# Side-chain swaps in a minibinder against glutaredoxin

Our target is a bacterial glutaredoxin, from a family of small redox proteins.

Target sequence: MTVKVYSTKTCPWCVKVKEYLDSLHVAFDEVDVSADREAAMELVKKTKQMGVPVTQIEDRFIVGYDPGSLETCLREAGLL

We start from this 90-residue minibinder: GGEDEEEFLEELVEAVFEYGAASPSERARVVRRHARRLLRAFRRAYPRYRRVSLRRFARALLRLLRRREGFEPYDFHTEEFIRELERALQ

The predicted pose of the binder on its target:
């Protein structure tokens, strides 16, 4: 899997990202950052902020619900 | 700069996780233990907040963390920790 969504269980914007990816038939893994200290640290190192959702597409990290950036990065990665 | 911001955020994550793992009776102590360290790191990391007071720190931190549309602080303990920080530093 080359797509990963960093989320928490009660995050409405994370739901929107996942629904968007589902609508595009893009497979992804989920990481619950509230339950995984190492994932939370990685997120801070990669994005220099601690909010969710964050979508990792290969080596790129898209912060927040941002369908435009998500679509662009997915196409560049060959996943659309 | 970026290295100082990363260091601050890492320290904040550590504090929030320790807070979440603590029993309710110990949580105020966890907040107090981290407060001055976090404030010092915050001042180093963000020049516009270089002289922010303890009293205003929690609000400044909330403003920093909520700047982006379409996302939230990434665990439920973060907001709770910041509210406790505000109370503990009155």
């Amino acid at each position: 899997m080359t797509v990963k969504v960093y989320s928490t269980k009660t995050c409405p914007w994370c739901v929107k990202v996942k629904e968007y990816l589902d609508s595009l038939h893009v497979a992804f893994d989920e990481v619950d950052v509230s339950a995984d200290r190492e994932a939370a640290m990685e997120l801070v190192k990669k994005t220099k902020q601690m909010g969710v959702p964050v979508t990792q597409i290969e080596d790129r990290f898209i912060v927040g619900y941002d369908p435009g950036s998500l679509e662009t990065c997915l196409r560049e990665a060959g996943l659309l | 700069g970026g290295e100082d911001e990363e260091e601050f955020l890492e320290e904040l994550v550590e504090a929030v996780f320790e807070y979440g793992a603590a029993s309710p009776s110990e949580r105020a102590r966890v907040v107090r233990r981290h407060a001055r360290r976090l404030l010092r790191a915050f001042r180093r990391a963000y020049p516009r907040y270089r002289r922010v007071s303890l009293r205003r720190f929690a609000r400044a931190l909330l403003r920093l963390l909520r700047r982006r549309e379409g996302f939230e602080p990434y665990d439920f303990h973060t907001e709770e920790f910041i509210r406790e920080l505000e109370r503990a530093l009155q």

The site on the target combines a helical face (R37, A40, M41, V44, K45), the loop from K48 to P53, and nearby residues such as W13, S34, V63 and Y65. The binder meets it mainly with its first helix and a loop spanning positions 70 to 75.

Whatever we say about binding comes from computed structures and outcomes, with no bench experiment behind it. Each mutant is built on the running best and compared with it. Swapped residues always belong to the binder, and the partners they touch belong to the target.

## E3->R + F17->L + E72->L

E3 has no stable partner. F17 rests on target S34, D36, R37 and A40, while E72 lies against W13 and forms a backbone hydrogen bond with V52.

The mutant is inferior by the score. R3 finds no partner, L17 keeps only S34 and R37, and L72 merely grazes V52. Thinner contact at both 17 and 72 probably contributes.

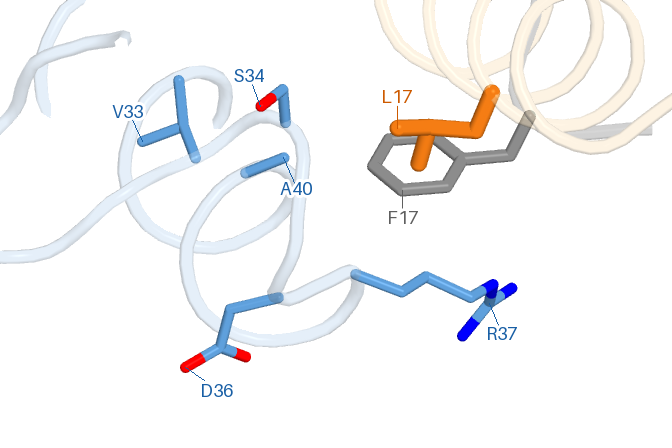
F17->L beside target S34, D36, R37 and A40, with the old side chain gray, the new one orange and target residues blue. Only one of the repeated predictions is pictured each time, with dashes for its possible hydrogen bonds; some don't hold up in repeat predictions, and the text doesn't count them.

## E14->F + G70->D

E14 forms a salt bridge with target R37 and touches M41. G70 hydrogen-bonds to Y65, backbone to backbone.

The predicted effect is strongly negative, and no reliable pose emerges. Phenylalanine cannot pair with arginine's charge, which may matter, but the loop swap could also be responsible.

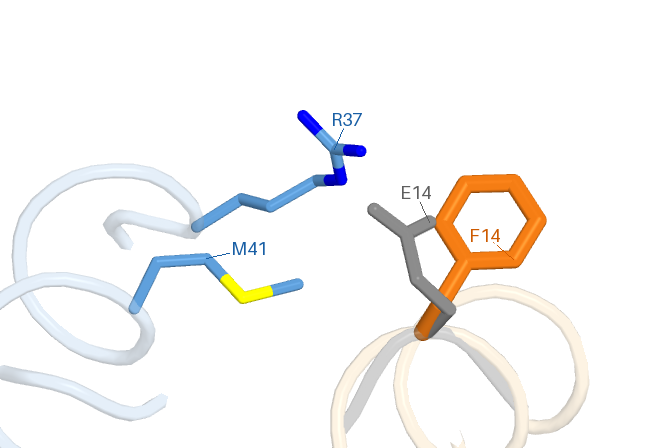
E14->F near target R37 and M41, with the mutant overlaid on the earlier pose.

## L9->T + Y74->L

L9 nestles among target V44, K48, Q49 and M50. Y74 covers V33, A40, M50 and G51.

By the score this mutant is far inferior, and its placement is uncertain. Both side chains shrink, plausibly leaving the surface around M50 poorly covered.

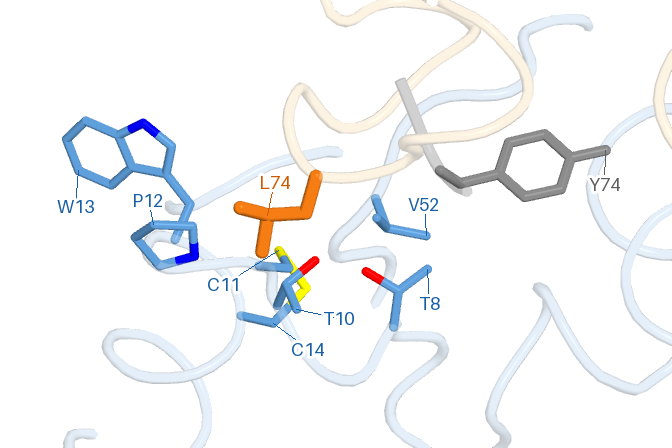
Y74->L overlaid on the earlier pose, with target T8, T10 to C14 and V52.

## L9->G + L12->E + P73->L

L9 and L12 both lean on target M50, while P73 only brushes M50, G51 and V52.

The predicted effect is very negative, with no dependable pose. Glycine removes a side chain and tends to loosen helices, and glutamate puts charge where leucine met methionine. Either could hurt.

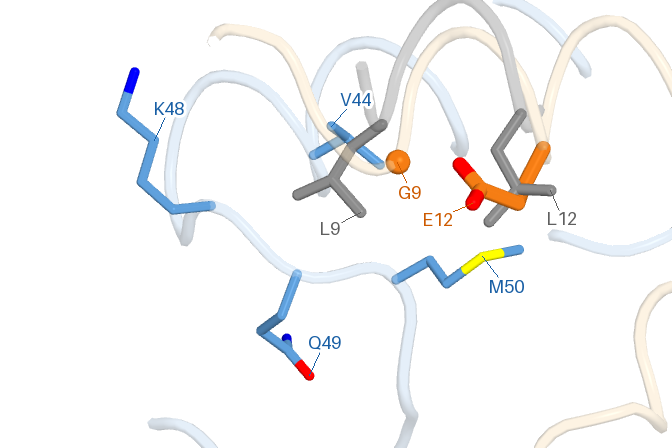
L9->G + L12->E with target V44, K48, Q49 and M50.

## E6->Q + E14->F

E6 lies against target K45, and E14 pairs with R37.

This mutant is inferior by the score and cannot be placed with confidence. Removing two negative charges opposite a positive stretch of the target is a likely cause.

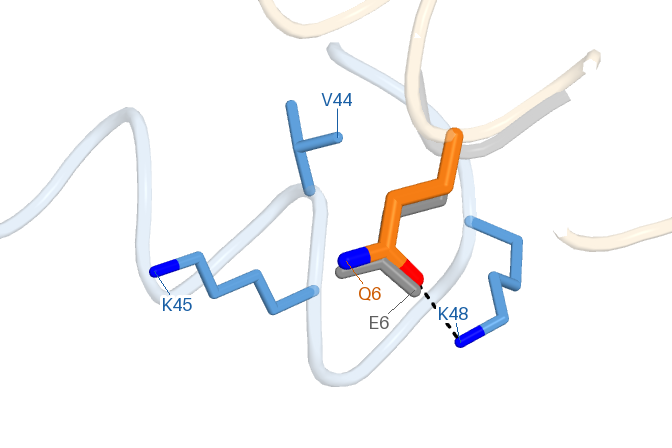
E6->Q near target V44, K45 and K48.

## L9->Q + E10->V + E14->W

L9 sits by target V44 and M50. E10 and E14 both touch M41, and E14 also bridges to R37.

The predicted effect is negative, and the pose is unresolved. A greasy contact turns polar and a charged one turns aromatic, so both may be mismatched.

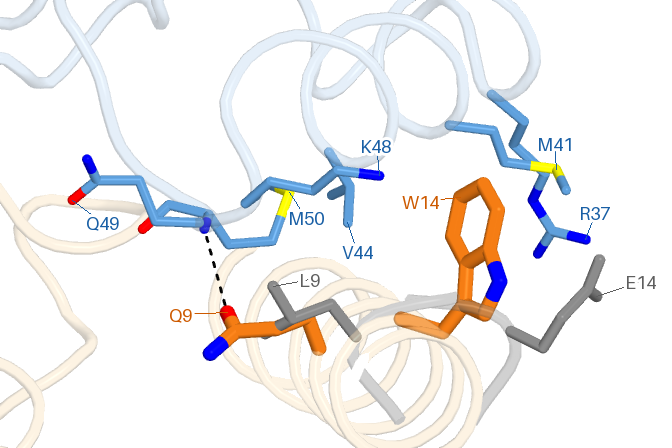
L9->Q + E14->W with target R37, M41, V44 and K48 to M50.

## L9->Q + F17->L + G70->V

These positions hold three separate spots: L9 by target V44, F17 by R37 and A40, and G70 at the Y65 backbone.

The score puts the mutant far below the running best, without a trustworthy pose. Disturbing all three together may leave too little to anchor the binder.

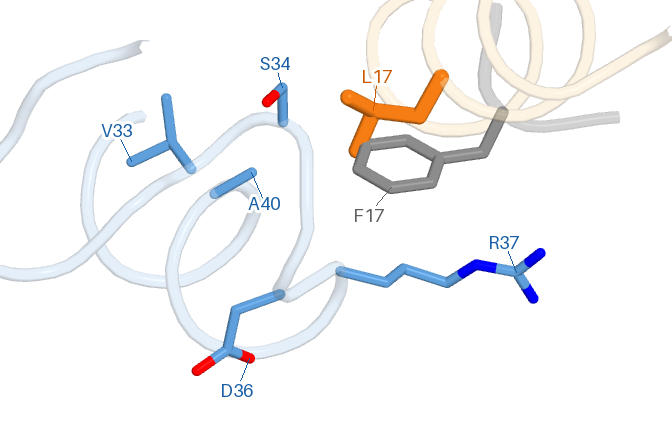
F17->L beside target V33, S34, D36, R37 and A40.

## E3->P + L12->V

E3 makes no lasting contact, and L12 touches target M50.

The predicted effect is roughly neutral. P3 stays clear of the target and V12 still reaches M50, although binder L9 loses K48. A smaller hydrophobic residue seems sufficient at 12. We do not keep these swaps.

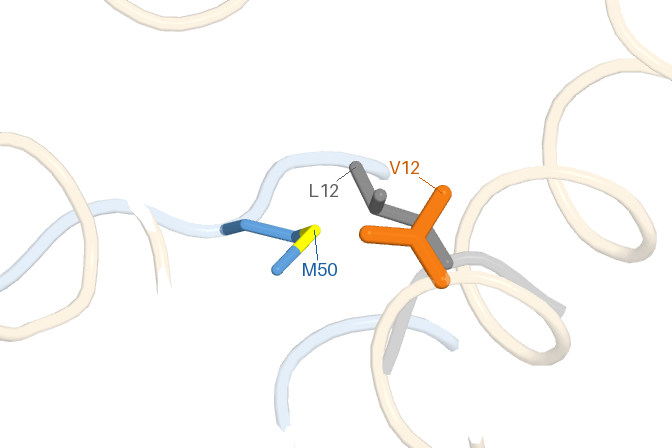
L12->V next to target M50.

## G2->S + L9->F

G2 skims target K48, and L9 fills the space by V44, K48, Q49 and M50.

The score is essentially level. S2 has no regular partner, but F9 retains all four of leucine's, suggesting room for a larger hydrophobic group. Binder E6 adds K48, and F71 adds Q49 and V63, to no clear benefit. The running best stands.

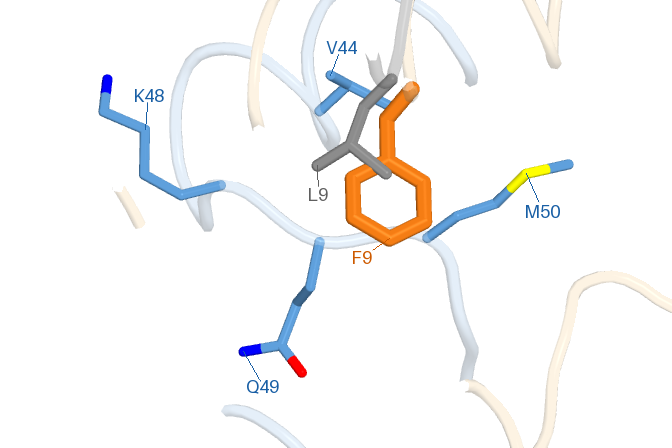
L9->F among target V44, K48, Q49 and M50.

## G2->V + E14->M + Y74->W

G2 is just within reach of target K48, E14 engages R37 and M41, and Y74 spans V33, A40, M50 and G51.

Here the predicted effect is negative. V2 settles against K48, and W74 touches V33, V44 and M50, with a backbone hydrogen bond to M50. M14 keeps M41 but gives up the salt bridge, and binder E72 leaves W13. Those losses may outweigh the additions.

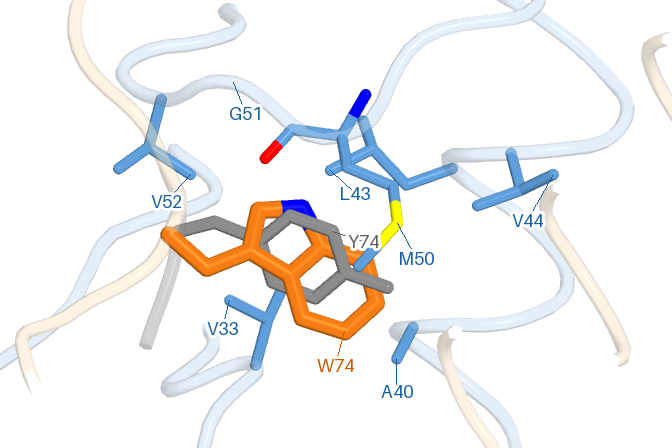
Y74->W with target V33, A40, L43, V44 and M50 to V52.

## L9->N + F17->N + G70->A

L9 and F17 supply the first helix's broadest contacts, around target V44 and R37 respectively. G70 bonds to the Y65 backbone.

This mutant is much inferior by the score, and its pose is unreliable. Small, polar asparagine is probably a poor substitute at both hydrophobic positions.

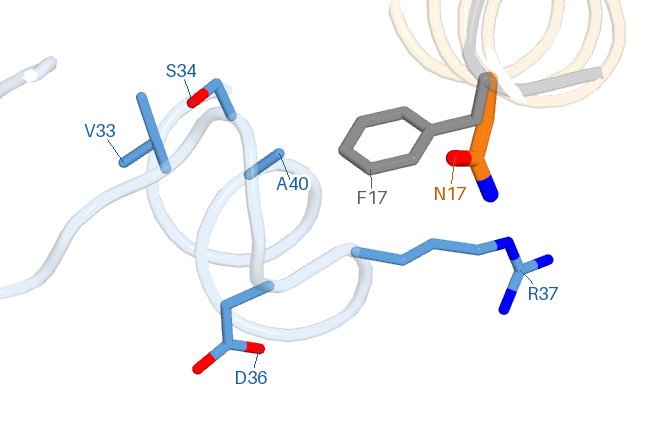
F17->N overlaid on the earlier pose, near target S34, D36, R37 and A40.

## G70->F + E72->R + H77->N

G70 and E72 make backbone hydrogen bonds with target Y65 and V52 respectively, and E72 also touches W13. H77 has no consistent partner.

The predicted effect is strongly positive, and this mutant becomes the running best. The pose shifts: F70 lies on M50, R72 makes a hydrogen bond to S34 involving the backbone, and N77 stays free. Binder E69 now bonds to the V52 backbone, E18 bridges to R37 and E10 reaches K45, while E6 loses K45 and L9 loses V44 and K48. The rearranged loop may fit better, but we cannot credit any single swap.

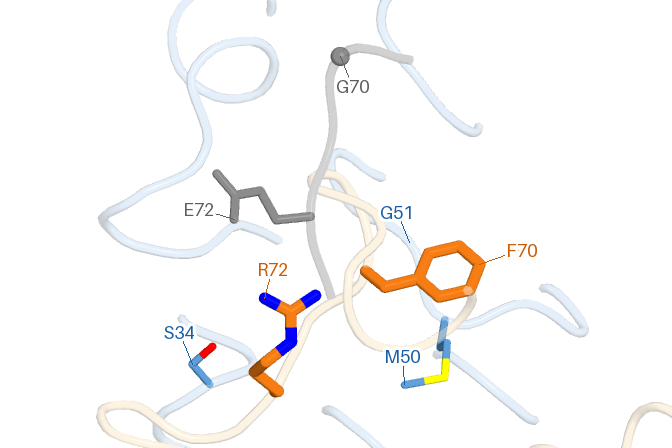
G70->F + E72->R with target S34, M50 and G51, the old binder overlaid on the new pose.

## L54->E + R63->E + F71->M

Binder L54 and R63, in the third helix, have no stable partners. F71 now sits among target V33, A40, L43 and M50 and bonds to the M50 backbone.

By the score the mutant is far inferior. The pose moves, and none of the new residues holds the target. The first helix picks up V44, M41 and D36, but the contacts from E18 to R37, E69 to V52 and F70 to M50 disappear. The loop seems to lose its grip, and the new glutamates might also unsettle the binder's fold.

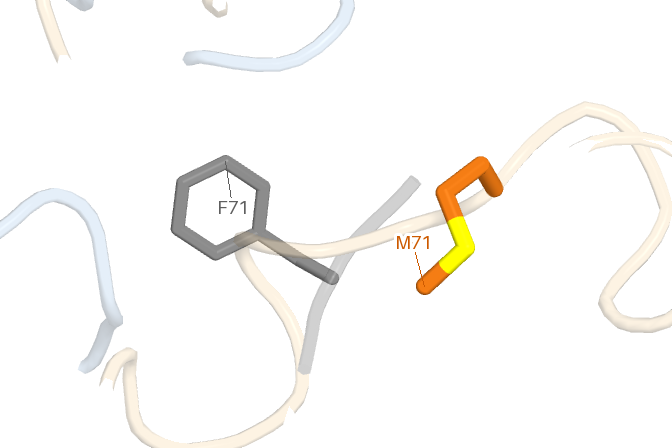
F71->M with the old binder overlaid on the new pose and no target residue close enough to draw.

## V13->L + F17->L + F70->I

V13 touches target A40, M41 and M50. F17 covers S34, R37 and A40, and F70 rests on M50.

The predicted effect is sharply negative. L13 adds V44, I70 keeps M50, and binder F71 gains G51 and V52. L17 touches R37 and M41 and makes a backbone hydrogen bond with R37, but leaves S34 and A40. The E18 salt bridge also goes. These losses around R37 offer a possible explanation.

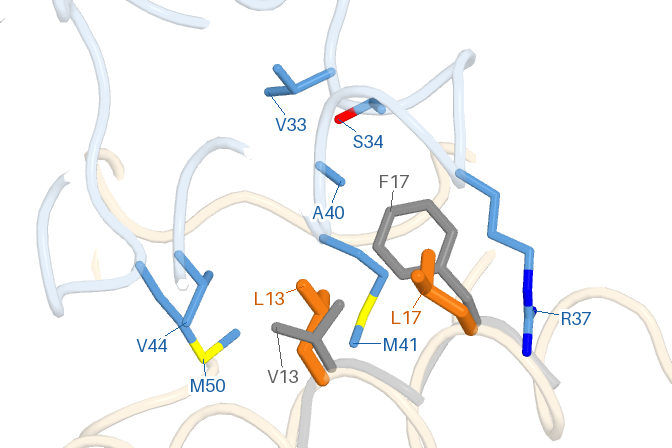
V13->L + F17->L with target S34, R37, A40, M41, V44 and M50.

## F71->M + F76->E

F71 occupies the hydrophobic patch of target V33, A40, L43 and M50. F76 has no steady partner.

The mutant is superior by the score and becomes the running best. In a shifted pose, M71 lies across G51, V52 and V63, while E76 stays off the target. Binder E6 regains K45, L9 regains V44 and E14 regains M41, though L9 and V13 leave M50 and E18 leaves R37. Flexible methionine may suit this new seat. Since F71->M also appears in a far inferior mutant, its value seems to depend on the accompanying swaps.

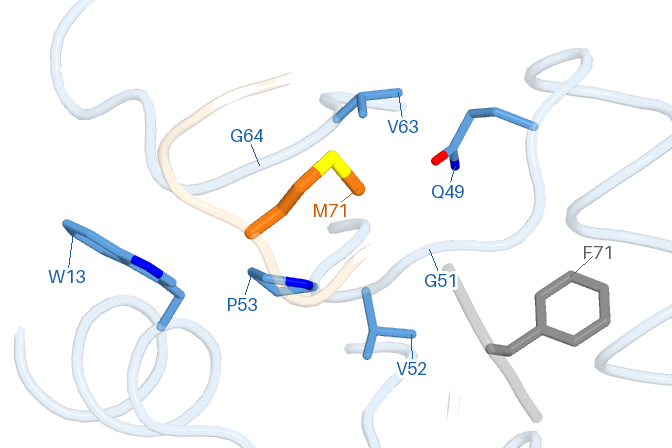
F71->M near target G51, V52, P53 and V63, the old binder overlaid on the new pose.

## E14->S + R68->V + F70->M

E14 pairs with target R37 and touches M41, and R68 rests on V63. F70 now lies against W13 and bonds to the Y65 backbone.

The predicted effect is heavily negative. S14 offers R37 only a hydrogen bond, V68 loses V63, and M70 touches W13 and Y65 without the backbone bond. Binder V13 recovers M50, but R72 loses its hydrogen bond to the backbone of target T10. Several weakened polar links probably add up.

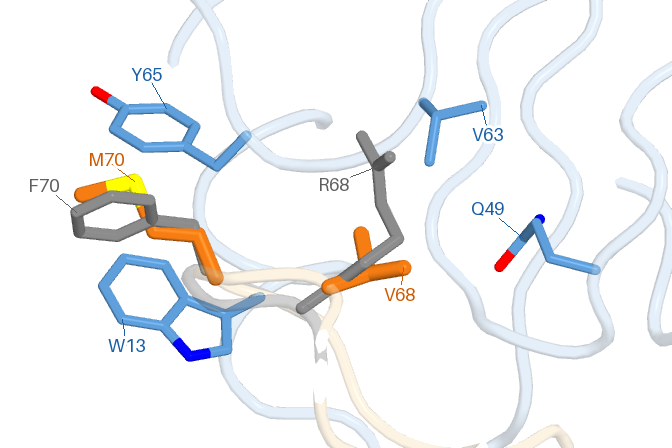
R68->V + F70->M with target W13, Q49, V63 and Y65.

## F17->L + P73->V

F17 spreads over target S34, D36, R37 and A40, and P73 lightly touches M50 and G51.

This mutant is far inferior by the score. L17 keeps only R37. V73 meets G51, and binder L9 and V13 regain M50, but the hydrogen bonds from F70 to Y65 and R72 to T10 vanish. Leucine covers less surface, and losing proline may relax the loop's shape.

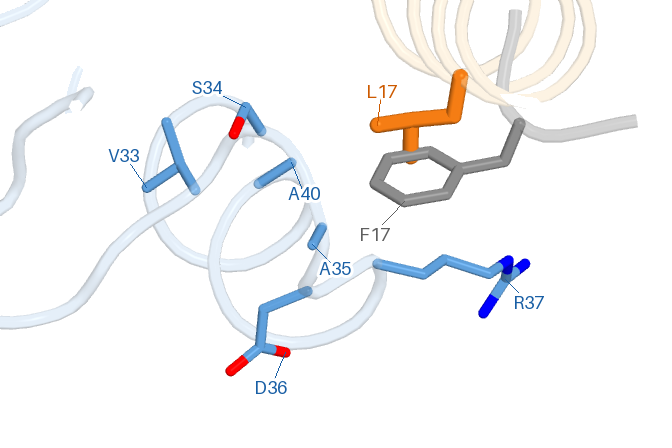
F17->L beside target V33 and S34 through R37, along with A40.

## What this target wants from a binder

The overall best carries G70->F + F71->M + E72->R + F76->E + H77->N. It is far superior to the start by the score, and its interface is predicted with confidence.

Final sequence: GGEDEEEFLEELVEAVFEYGAASPSERARVVRRHARRLLRAFRRAYPRYRRVSLRRFARALLRLLRRREFMRPYDENTEEFIRELERALQ

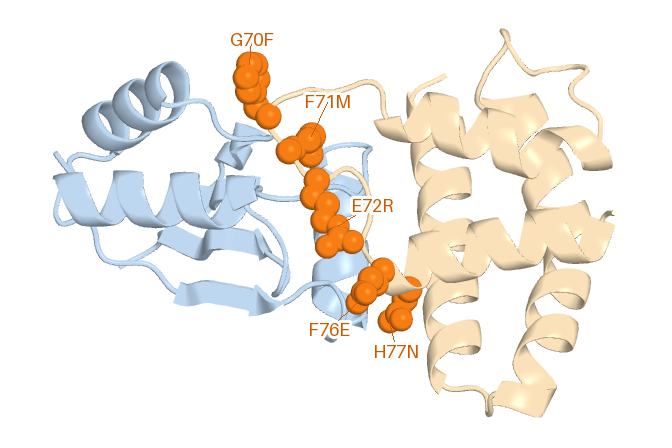
The final complex, with the target pale blue, the binder pale orange and side chains that differ from the start as orange spheres.

On the binder's first helix, the predictions favor leucine or phenylalanine at 9, by target V44, K48 and Q49, and leucine or valine at 12, against M50. They favor glutamate at 14 to pair with R37, and phenylalanine at 17 to cover S34, D36, R37 and A40. Binder E6 adds a salt bridge to K48, while E10 and V13 rest on M41.

In the binder's loop, they favor a combination: R68 on target V63, F70 against W13, M71 across G51, V52 and V63, and R72 reaching the backbone of T10. Positions 70 and 72 also bond backbone to backbone with Y65 and V52.

The predictions argue against small or polar residues at 9, removing the charge at 14, and trading the ring at 17 for leucine or asparagine. Every mutant with one of these changes is inferior by the score, although each carries other swaps too, so the lessons rest on recurring patterns rather than isolated tests.